The starting design is a 93-residue minibinder that lays one long helix along the helical surface of a VanZ family protein from a Nitrospirota bacterium, with a second helix touching the edge of the site. All structures and binding outcomes described here are computed, and none is measured.

Target sequence: MNKKVLYWSATIAYAVLIFLLSSFSGDKTEKLYLFKHSDKLIHLLEYAVLCFLLSKTLSFTLKESVRRYTGLIAIVISLLYAISDEFHQSFVPGRSAEVYDVFADGMGAVLSQIILYIKEVKGDLR

Starting binder sequence: NKKNKKNKKKKEEEAEEELLQKPVASIYAVQILMVIYLYLVENIDDADDDDDDDEKEEIEELMEIVRKRLPAELPKIIYYLRKYIKLMAKRAA

Co-folded model of the target and the binder:
């Protein structure tokens, strides 16, 4: 299986799915939240996955000389996407742009790179 | 007849709201299935390295289940997205 094609496809598809979720009206999606702050948890989890996918995709794509910056680049791209998605939400009825959503997204992105770093350190100690 | 038309319009609006909830659930399902599939892809590489044919076969069976479930959810998302776009275009006009 070609992992480069798989991760590029997964990354693009996942980003599109995040965009589709933010495109639905807040009034019509509100009853899907299971608890008080589930929207922030969902943001964190989605961007943790997105940033992980970006990191893996970039690791197959970037030249070896810059590959050490893969995690940083993945976080920056994830944050830019989060900001653009919040801007899009300001045009969706029943939704508002919230700075705290971008904060949750950024925390998810950073968490994904911490987990990936730990996994790679564990693999090196083998 | 006038009363019947009003009730029909109200019922159609309620059906549209339920329709819009279904794509959100399908989108979450696809997100979860994608994560599971990628996890299985990484695990099959590990099983192949260990030459564990029994583990490799189990992972391939799970991957096939996910591969069948993903296409089942995509038509639902596309159908509801088309309905949503038409509704938004109608409201903008």
């Amino acid at each position: 299986m070609n992992k480069k094609v798989l991760y590029w496809s997964a990354t693009i598809a996942y980003a599109v799915l995040i965009f589709l979720l933010s495109s639905f009206s807040g009034d019509k999606t509100e009853k899907l939240y299971l608890f008080k702050h589930s929207d922030k948890l969902i943001h964190l989890l989605e961007y943790a996955v997105l940033c992980f996918l970006l990191s893996k995709t970039l690791s197959f794509t970037l030249k070896e000389s810059v590959r050490r910056y893969t995690g940083l680049i993945a976080i920056v791209i994830s944050l830019l996407y989060a900001i653009s998605d919040e801007f899009h939400q300001s045009f969706v009825p029943g939704r508002s742009a919230e700075v705290y959503d971008v904060f949750a997204d950024g925390m998810g992105a950073v968490l994904s790179q911490i987990i990936l770093y730990i996994k790679e350190v564990k693999g090196d100690l083998r | 007849n006038k009363k019947n038309k009003k009730n029909k319009k109200k019922k159609e609006e309620e059906a549209e709201e339920e329709l819009l909830q279904k794509p959100v659930a399908s989108i979450y399902a696809v997100q979860i299935l994608m994560v599971i599939y990628l996890y299985l892809v990484e695990n099959i590489d590990d099983a192949d390295d260990d030459d564990d044919d029994d583990e490799k076969e189990e992972i391939e069976e799970l991957m096939e289940i996910v591969r069948k479930r993903l296409p089942a959810e995509l038509p639902k998302i596309i159908y509801y997205l088309r309905k949503y776009i038409k509704l938004m275009a109608k409201r903008a006009a």

The middle of the interface is largely hydrophobic. On the binder's first helix, P23, V24, I27, Y28 and V30 cover a patch formed by target L17, L21, F24, L32 and I42, while M34 lies against target A10, A13 and Y14. Amid these, binder Q31 hydrogen-bonds to target E46. At one end of the site, binder L38 and V41 meet target L6, and E42 and D45 form salt bridges with target K3. At the other, binder L20 rests on target K28. From the second helix, L81 reaches target L20, and Y84 reaches target S23 and F24.

## Variant 1: M34L, V41Q and Y84F

I'd call M34L, V41Q and Y84F together a loser for predicted binding, compared with the starting design. The variant has no reliable modelled placement, so only the old contacts offer clues. Branched leucine replaces a flexible methionine against target A10, A13 and Y14, polar glutamine replaces a valine on target L6, and phenylalanine lacks the hydroxyl with which Y84 can bond to the backbone of target S23. Any of these could contribute, and none is kept.

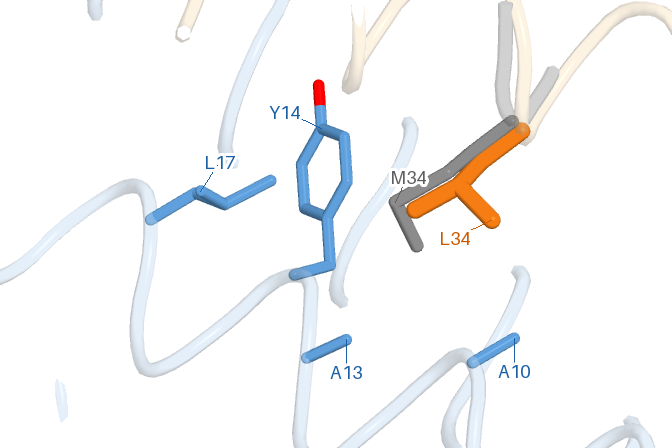
Binder M34L beside target A10, A13, Y14 and L17, with the old side chain in gray, the new one in orange and target residues in blue. The close-ups each come from a single predicted structure, whose polar contacts are dashed; the text follows the consensus of the predictions, so the two can differ.

## Variant 2: L20I

With L20I in place, predicted binding rises. Leucine at this first-helix position touches only target K28, whereas isoleucine also reaches target F24. Nearby, binder E17 gains a salt bridge with target K31. Isoleucine branches closer to the backbone, which may suit the space between the aromatic ring and the lysine's hydrocarbon stem. This becomes the best design so far.

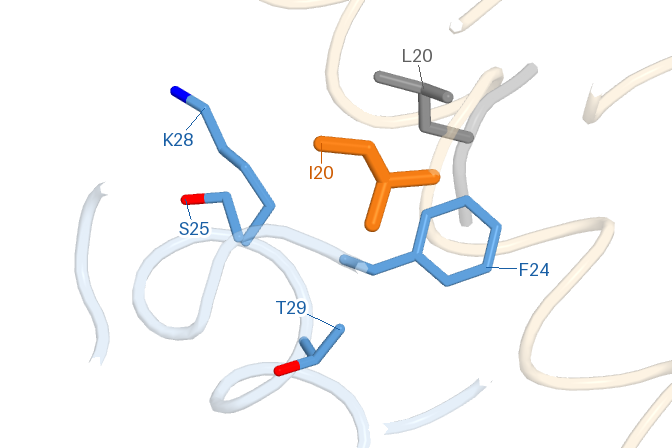
Binder L20I near target F24, S25, K28 and T29.

## Variant 3: I20V, M34E and Y37L

With I20V, M34E and Y37L installed, the binder is expected to prove far inferior to the best design so far. No trustworthy complex emerges. Valine trims the side chain lying on target F24 and K28, and leucine replaces a tyrosine that only grazes target L6. M34E is the most suspect on chemical grounds, since it brings a charge to the nonpolar surface at target A10 and Y14, but its effect is not isolated. The set is discarded.

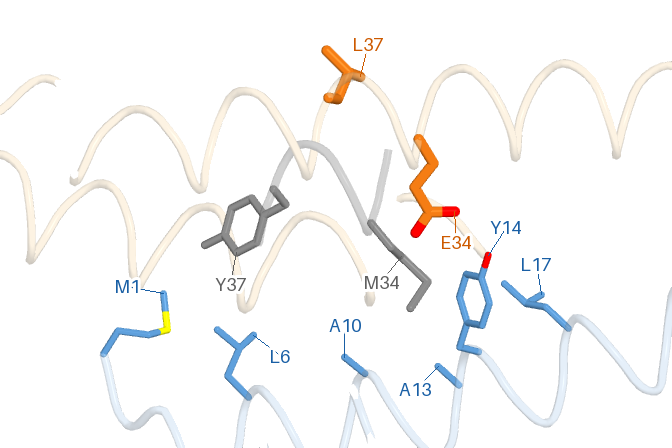
Binder M34E and Y37L, overlaid on the earlier design's pose, near target L6, A10, A13, Y14 and L17.

## Variant 4: E13D, I20V and Y28R

The binder bearing E13D, I20V and Y28R is predicted to outperform the best design so far. Binder E13 has no steady partner, but the shorter D13 forms a salt bridge with target K28. V20 retains target F24 and K28 and adds T29. Binder R28 gives up the tyrosine's contact with target I42, stays against L21 and pairs with E46, a natural role for a side chain with a nonpolar stem and a charged tip.

The new charge pairs plausibly help, although the swaps share the credit. Valine is evidently acceptable at position 20, which points toward the other swaps in variant 3. All three are carried forward.

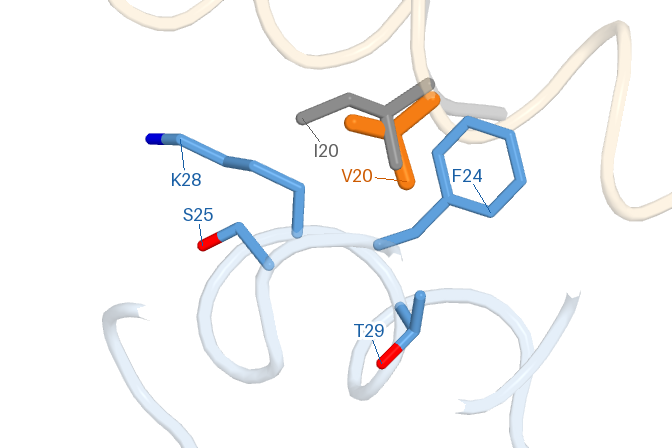
Binder I20V near target F24, S25, K28 and T29.

## Variant 5: E17S, V20A and L81R

In the E17S, V20A and L81R variant, predicted recognition of the target is much poorer than in the best design so far. Serine loses the salt bridge to target K31, and alanine keeps target K28 but falls short of F24 and T29. On the second helix, R81 trades packing on target L20 for contact with F24 and a hydrogen bond to the S23 backbone. Elsewhere, binder E16 pairs with target K28, while binder V35 leaves target V49. The new polar contacts apparently cannot repay the losses, and the swaps are dropped.

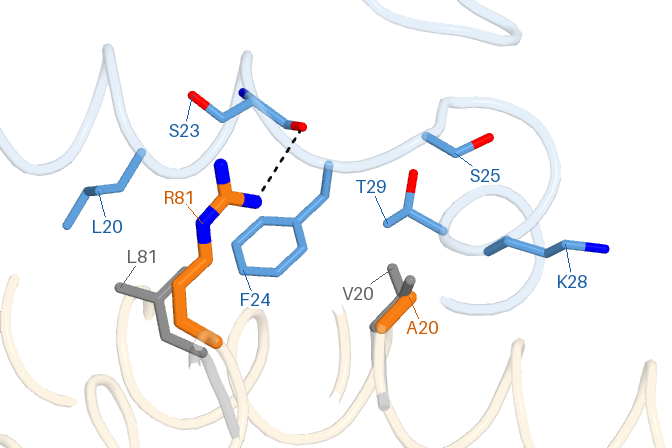
Binder V20A and L81R around target L20, S23, F24, K28 and T29.

## Variant 6: E17D, V30P and Y84R

I'd call E17D, V30P and Y84R a heavy loser for computed binding. The binder's position on the target becomes uncertain. Aspartate shortens the reach toward target K31, and arginine removes the ring that sits on target F24 and bonds to the S25 backbone. Proline replaces a valine on target L17 and, lacking a backbone NH, may distort the main binding helix. The causes cannot be separated, and none of the swaps is retained.

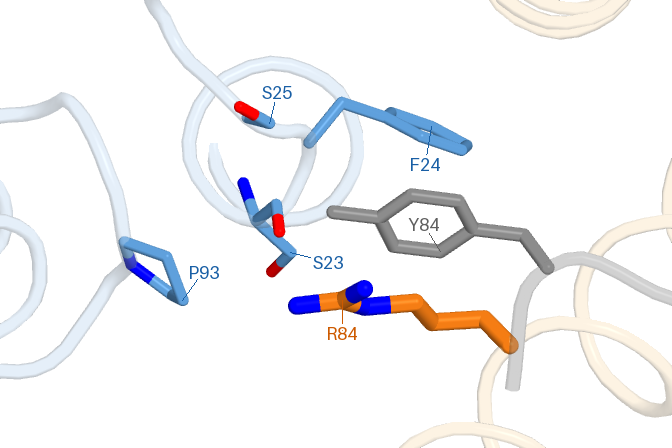
Binder Y84R, superimposed on the earlier design's pose, near target S23, F24, S25 and P93.

## Variant 7: S26V

With S26V in place, predicted binding falls. Neither serine nor valine at this first-helix position holds a steady contact with the target, and the only change noted elsewhere is that binder Y37 settles on target L6. The contacts do not explain the decline. Serine stays.

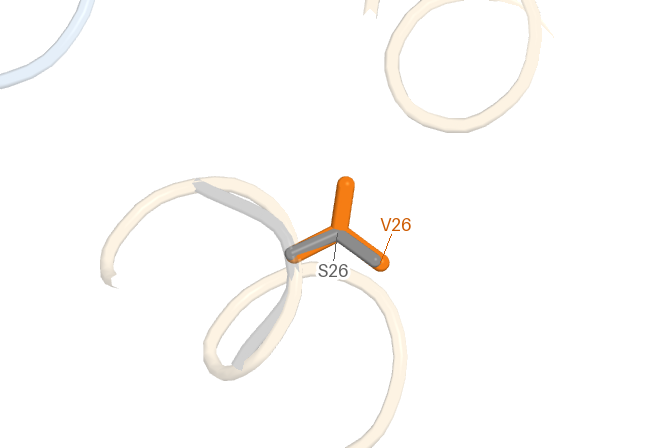
Binder S26V, with no target residue close enough to be drawn.

## Variant 8: M34I

With M34I installed, the binder is expected to prove about equivalent to the best design so far. Methionine rests against target A10, A13 and Y14, while the shorter isoleucine only brushes A10, A13 and L17. Binder Y37 again gains contact with target L6. Methionine's close fit therefore seems dispensable, at least when its replacement is nonpolar. With no clear gain, the swap is not adopted here.

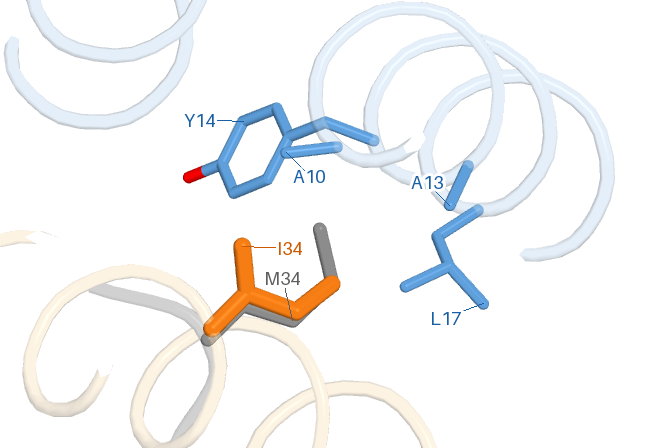
Binder M34I facing target A10, A13, Y14 and L17.

## Variant 9: E17L, R28H and Y84L

The binder bearing E17L, R28H and Y84L is predicted to underperform the best design so far. Binder L17 leans on target K28 but forfeits the salt bridge with K31. H28 keeps target L21 and gains packing and a hydrogen bond with target Y33, yet no longer pairs with E46. L84 still meets target F24 but loses the bond to the S25 backbone. Each position keeps some packing while surrendering a polar partner, which may explain the result. The set is not kept.

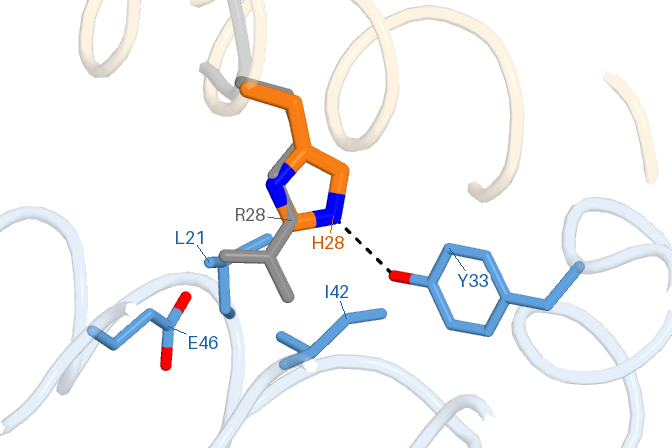
Binder R28H among target L21, Y33, I42 and E46.

## Variant 10: V24Y

In the V24Y variant, modelled recognition of the target is poorer than in the best design so far. Binder V24 nestles among target L21, F24 and L32. Tyrosine keeps these neighbours, adds target T29 and hydrogen-bonds to Y33, while binder I27 gains target F24. The added contacts do not account for a loss, though the large ring may be awkward in a space that valine already fits. Valine is retained.

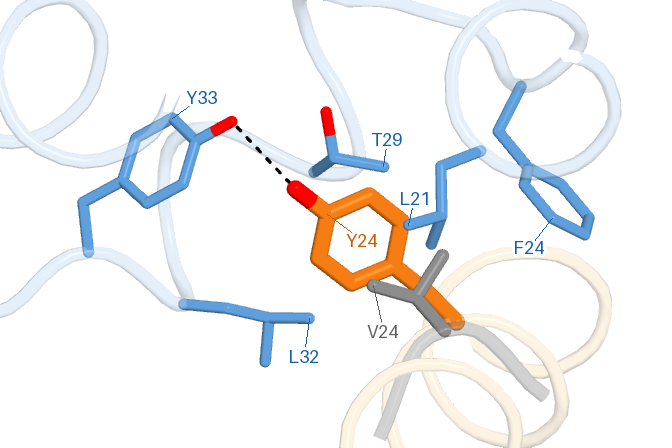
Binder V24Y among target L21, F24, T29, L32 and Y33.

## Variant 11: E17Y, Q31V and E42S

I'd call E17Y, Q31V and E42S a clear loser, by a wide margin, for predicted binding. No dependable binding arrangement is found. The swaps remove polar groups along the first helix: E17 pairs with target K31, Q31 bonds to target E46, and E42 links target K3, K56 and Y7. Tyrosine and serine cannot form those salt bridges, and valine's side chain cannot hydrogen-bond. The combined loss is a likely cause, and all three are rejected.

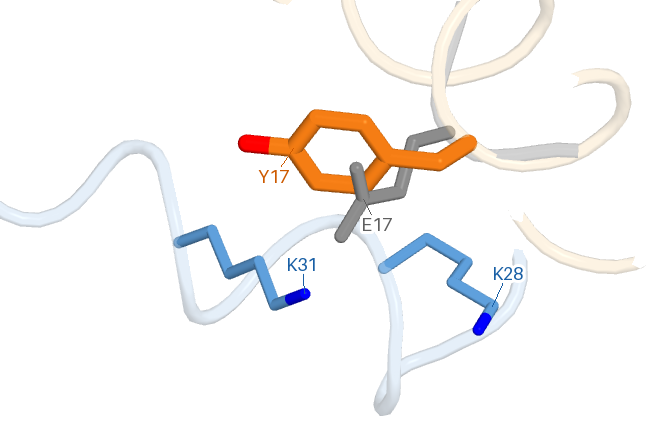
Binder E17Y, placed on the earlier design's pose, beside target K28 and K31.

## Variant 12: I27R

With I27R in place, predicted binding falls sharply. Binder I27 sits against target L17 and L21, within the hydrophobic patch, and the arginine variant cannot be placed with confidence. Burying a charge among these leucines is probably costly. Arginine is accommodated next door at binder position 28, where it reaches target E46, so the direction in which a side chain points seems to matter greatly. Isoleucine stays.

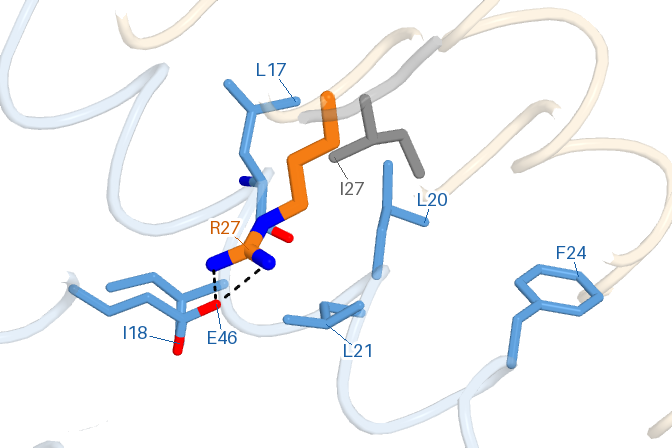
Binder I27R near target L17, I18, L20, L21, F24 and E46.

## Variant 13: Q21A, P23N and K86E

With Q21A, P23N and K86E installed, the binder is expected to prove superior to the best design so far. Alanine loses the glutamine's hydrogen bond to the backbone of target K28 and only skims L32. N23 touches target F24 as proline does, and second-helix position 86 has no steady contact before or after. The gains appear elsewhere: binder E16 and Y84 each form a new hydrogen bond with target S25, and binder I27 reaches F24. Removing a helical proline may let this region settle, though no swap is tested alone. All three are carried forward.

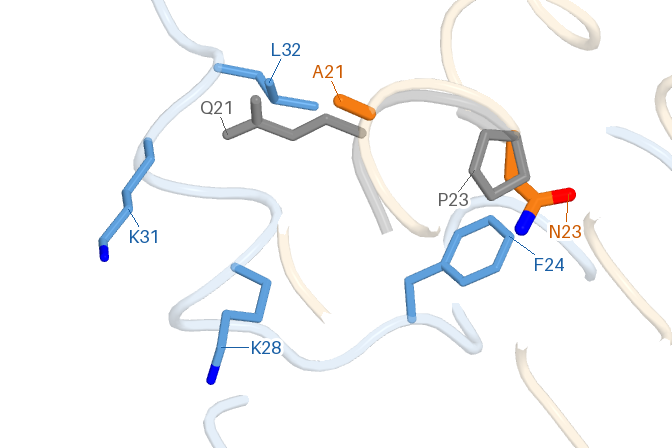
Binder Q21A and P23N near target F24, K28, K31 and L32.

## Variant 14: E16N, Q31A and E42Q

The binder bearing E16N, Q31A and E42Q is predicted to fall far short of the best design so far. Its modelled placement is unreliable. Asparagine shortens and neutralizes the residue that meets target S25 and K28, and alanine removes the side chain touching target Y14, L17 and E46. Glutamine preserves the size of E42 but lacks its charge for target K3 and K56. As in variant 11, positions 31 and 42 change together, so their separate importance is unresolved. The swaps are dropped.

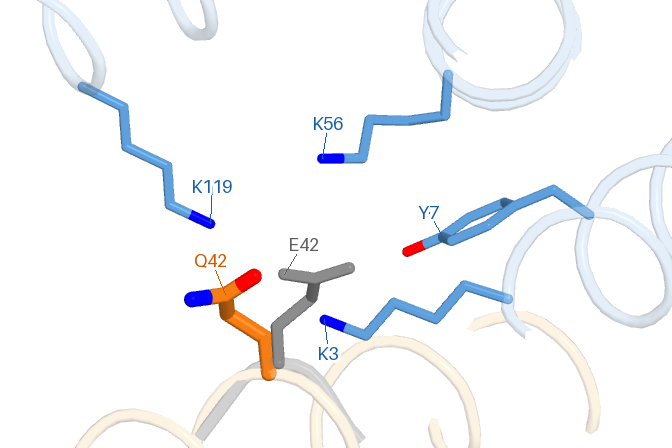
Binder E42Q, overlaid on the earlier design's pose, near target K3, Y7, K56 and K119.

## Variant 15: D13E, R28I and D45E

In the D13E, R28I and D45E variant, computed recognition of the target is poorer than in the best design so far. Binder E13 loses the salt bridge with target K28 despite carrying the same charge, and I28 holds neither target L21 nor E46. E45 preserves the pairing with target K3. The recently gained bonds to target S25 also disappear, as does binder V20's contact with T29. The weakened polar network offers a plausible explanation, and the set is left behind.

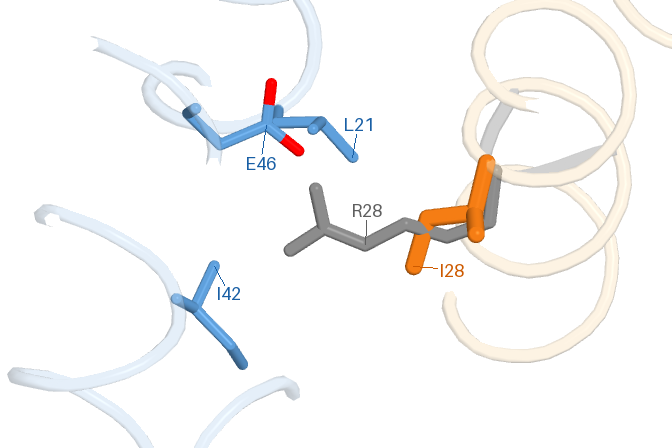
Binder R28I near target L21, I42 and E46.

## Variant 16: N1G, A15I and M34I

I'd call N1G, A15I and M34I together a winner for predicted binding. Neither the binder's terminal residue nor first-helix position 15 has a steady target contact before or after. I34 keeps target A10 but gives up A13 and Y14, and binder V20 leaves target T29. These contacts do not explain the improvement. Since M34I alone is roughly neutral in an earlier background, the benefit may be indirect or depend on the combination. All three swaps join the best design so far.

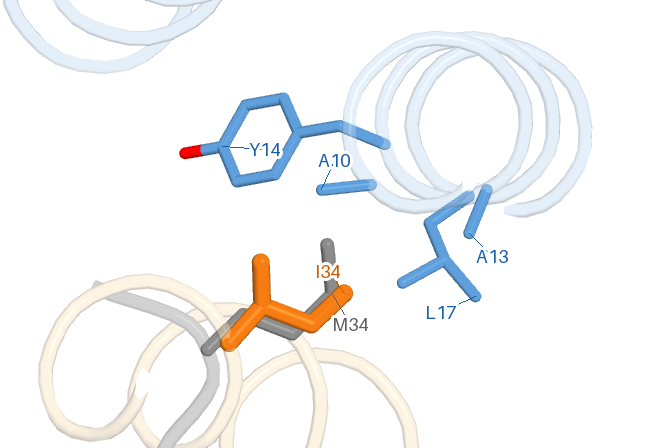
Binder M34I beside target A10, A13, Y14 and L17.

## Variant 17: I34L, V41L and Y84F

With I34L, V41L and Y84F in place, predicted binding drops steeply. L34 still touches target A10, while L41 keeps target K3 but exchanges L6 for Y7. Binder L38 gains target L53, and E42 switches from target K3 to K56 and K119. At the opposite end, F84 stays on target F24 but loses the hydrogen bonds to S25. Binder E16 also loses S25, and I27 loses F24. Changes at both ends suggest a shifted fit, perhaps from the bulkier residue 41, the missing hydroxyl or both. None is kept.

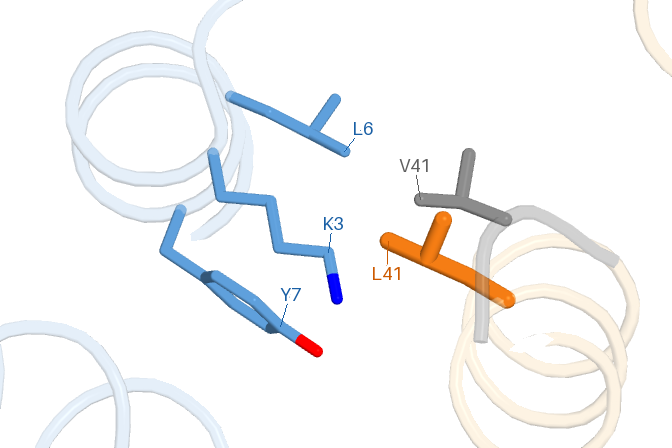
Binder V41L beside target K3, L6 and Y7.

## The final design and what the target favors

The best design overall is variant 16, which has a confidently modelled interface and is predicted to bind far better than the start. It carries N1G, E13D, A15I, L20V, Q21A, P23N, Y28R, M34I and K86E. One possible liability is that binder R91 lies close to the like-charged target K28.

Final binder sequence: GKKNKKNKKKKEDEIEEELVAKNVASIRAVQILIVIYLYLVENIDDADDDDDDDEKEEIEELMEIVRKRLPAELPKIIYYLRKYIELMAKRAA

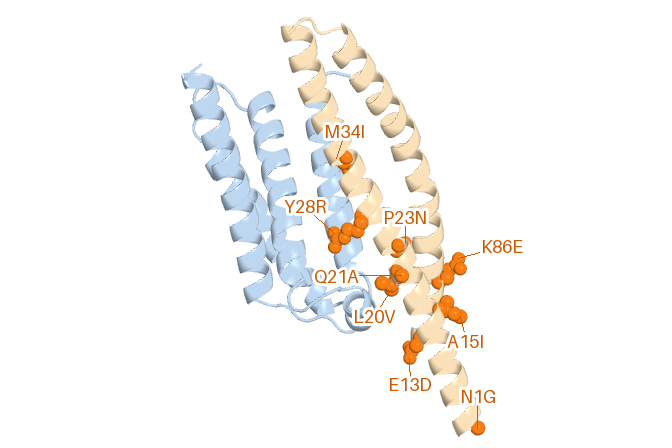
The whole final complex, with the target in pale blue, the binder in pale orange and side chains that differ from the start as orange spheres.

The predictions favor a helix with compact hydrophobic side chains facing target L17, L21, F24 and L32. Single swaps give the firmest evidence: binder position 27 favors isoleucine over arginine, position 24 valine over tyrosine, and position 20 isoleucine over leucine, with valine also accommodated there. Position 34 accepts methionine or isoleucine against target A10, and V30, V35, Y37, L38 and V41 extend the nonpolar face.

Around this core, the predictions favor matched polar partners, although that evidence comes from combined swaps. Acidic binder D13 and E17 meet target K28 and K31, and E42 and D45 meet target K3. Binder R28 and Q31 both engage target E46, while E16 and Y84 hydrogen-bond to target S25, the tyrosine also resting on F24.

The predictions argue against charge in the hydrophobic core and extra bulk at position 24. More tentatively, they disfavor proline within the binding helix, alanine at position 20, and removal of the charges and hydrogen-bonding groups that anchor the two ends of the site.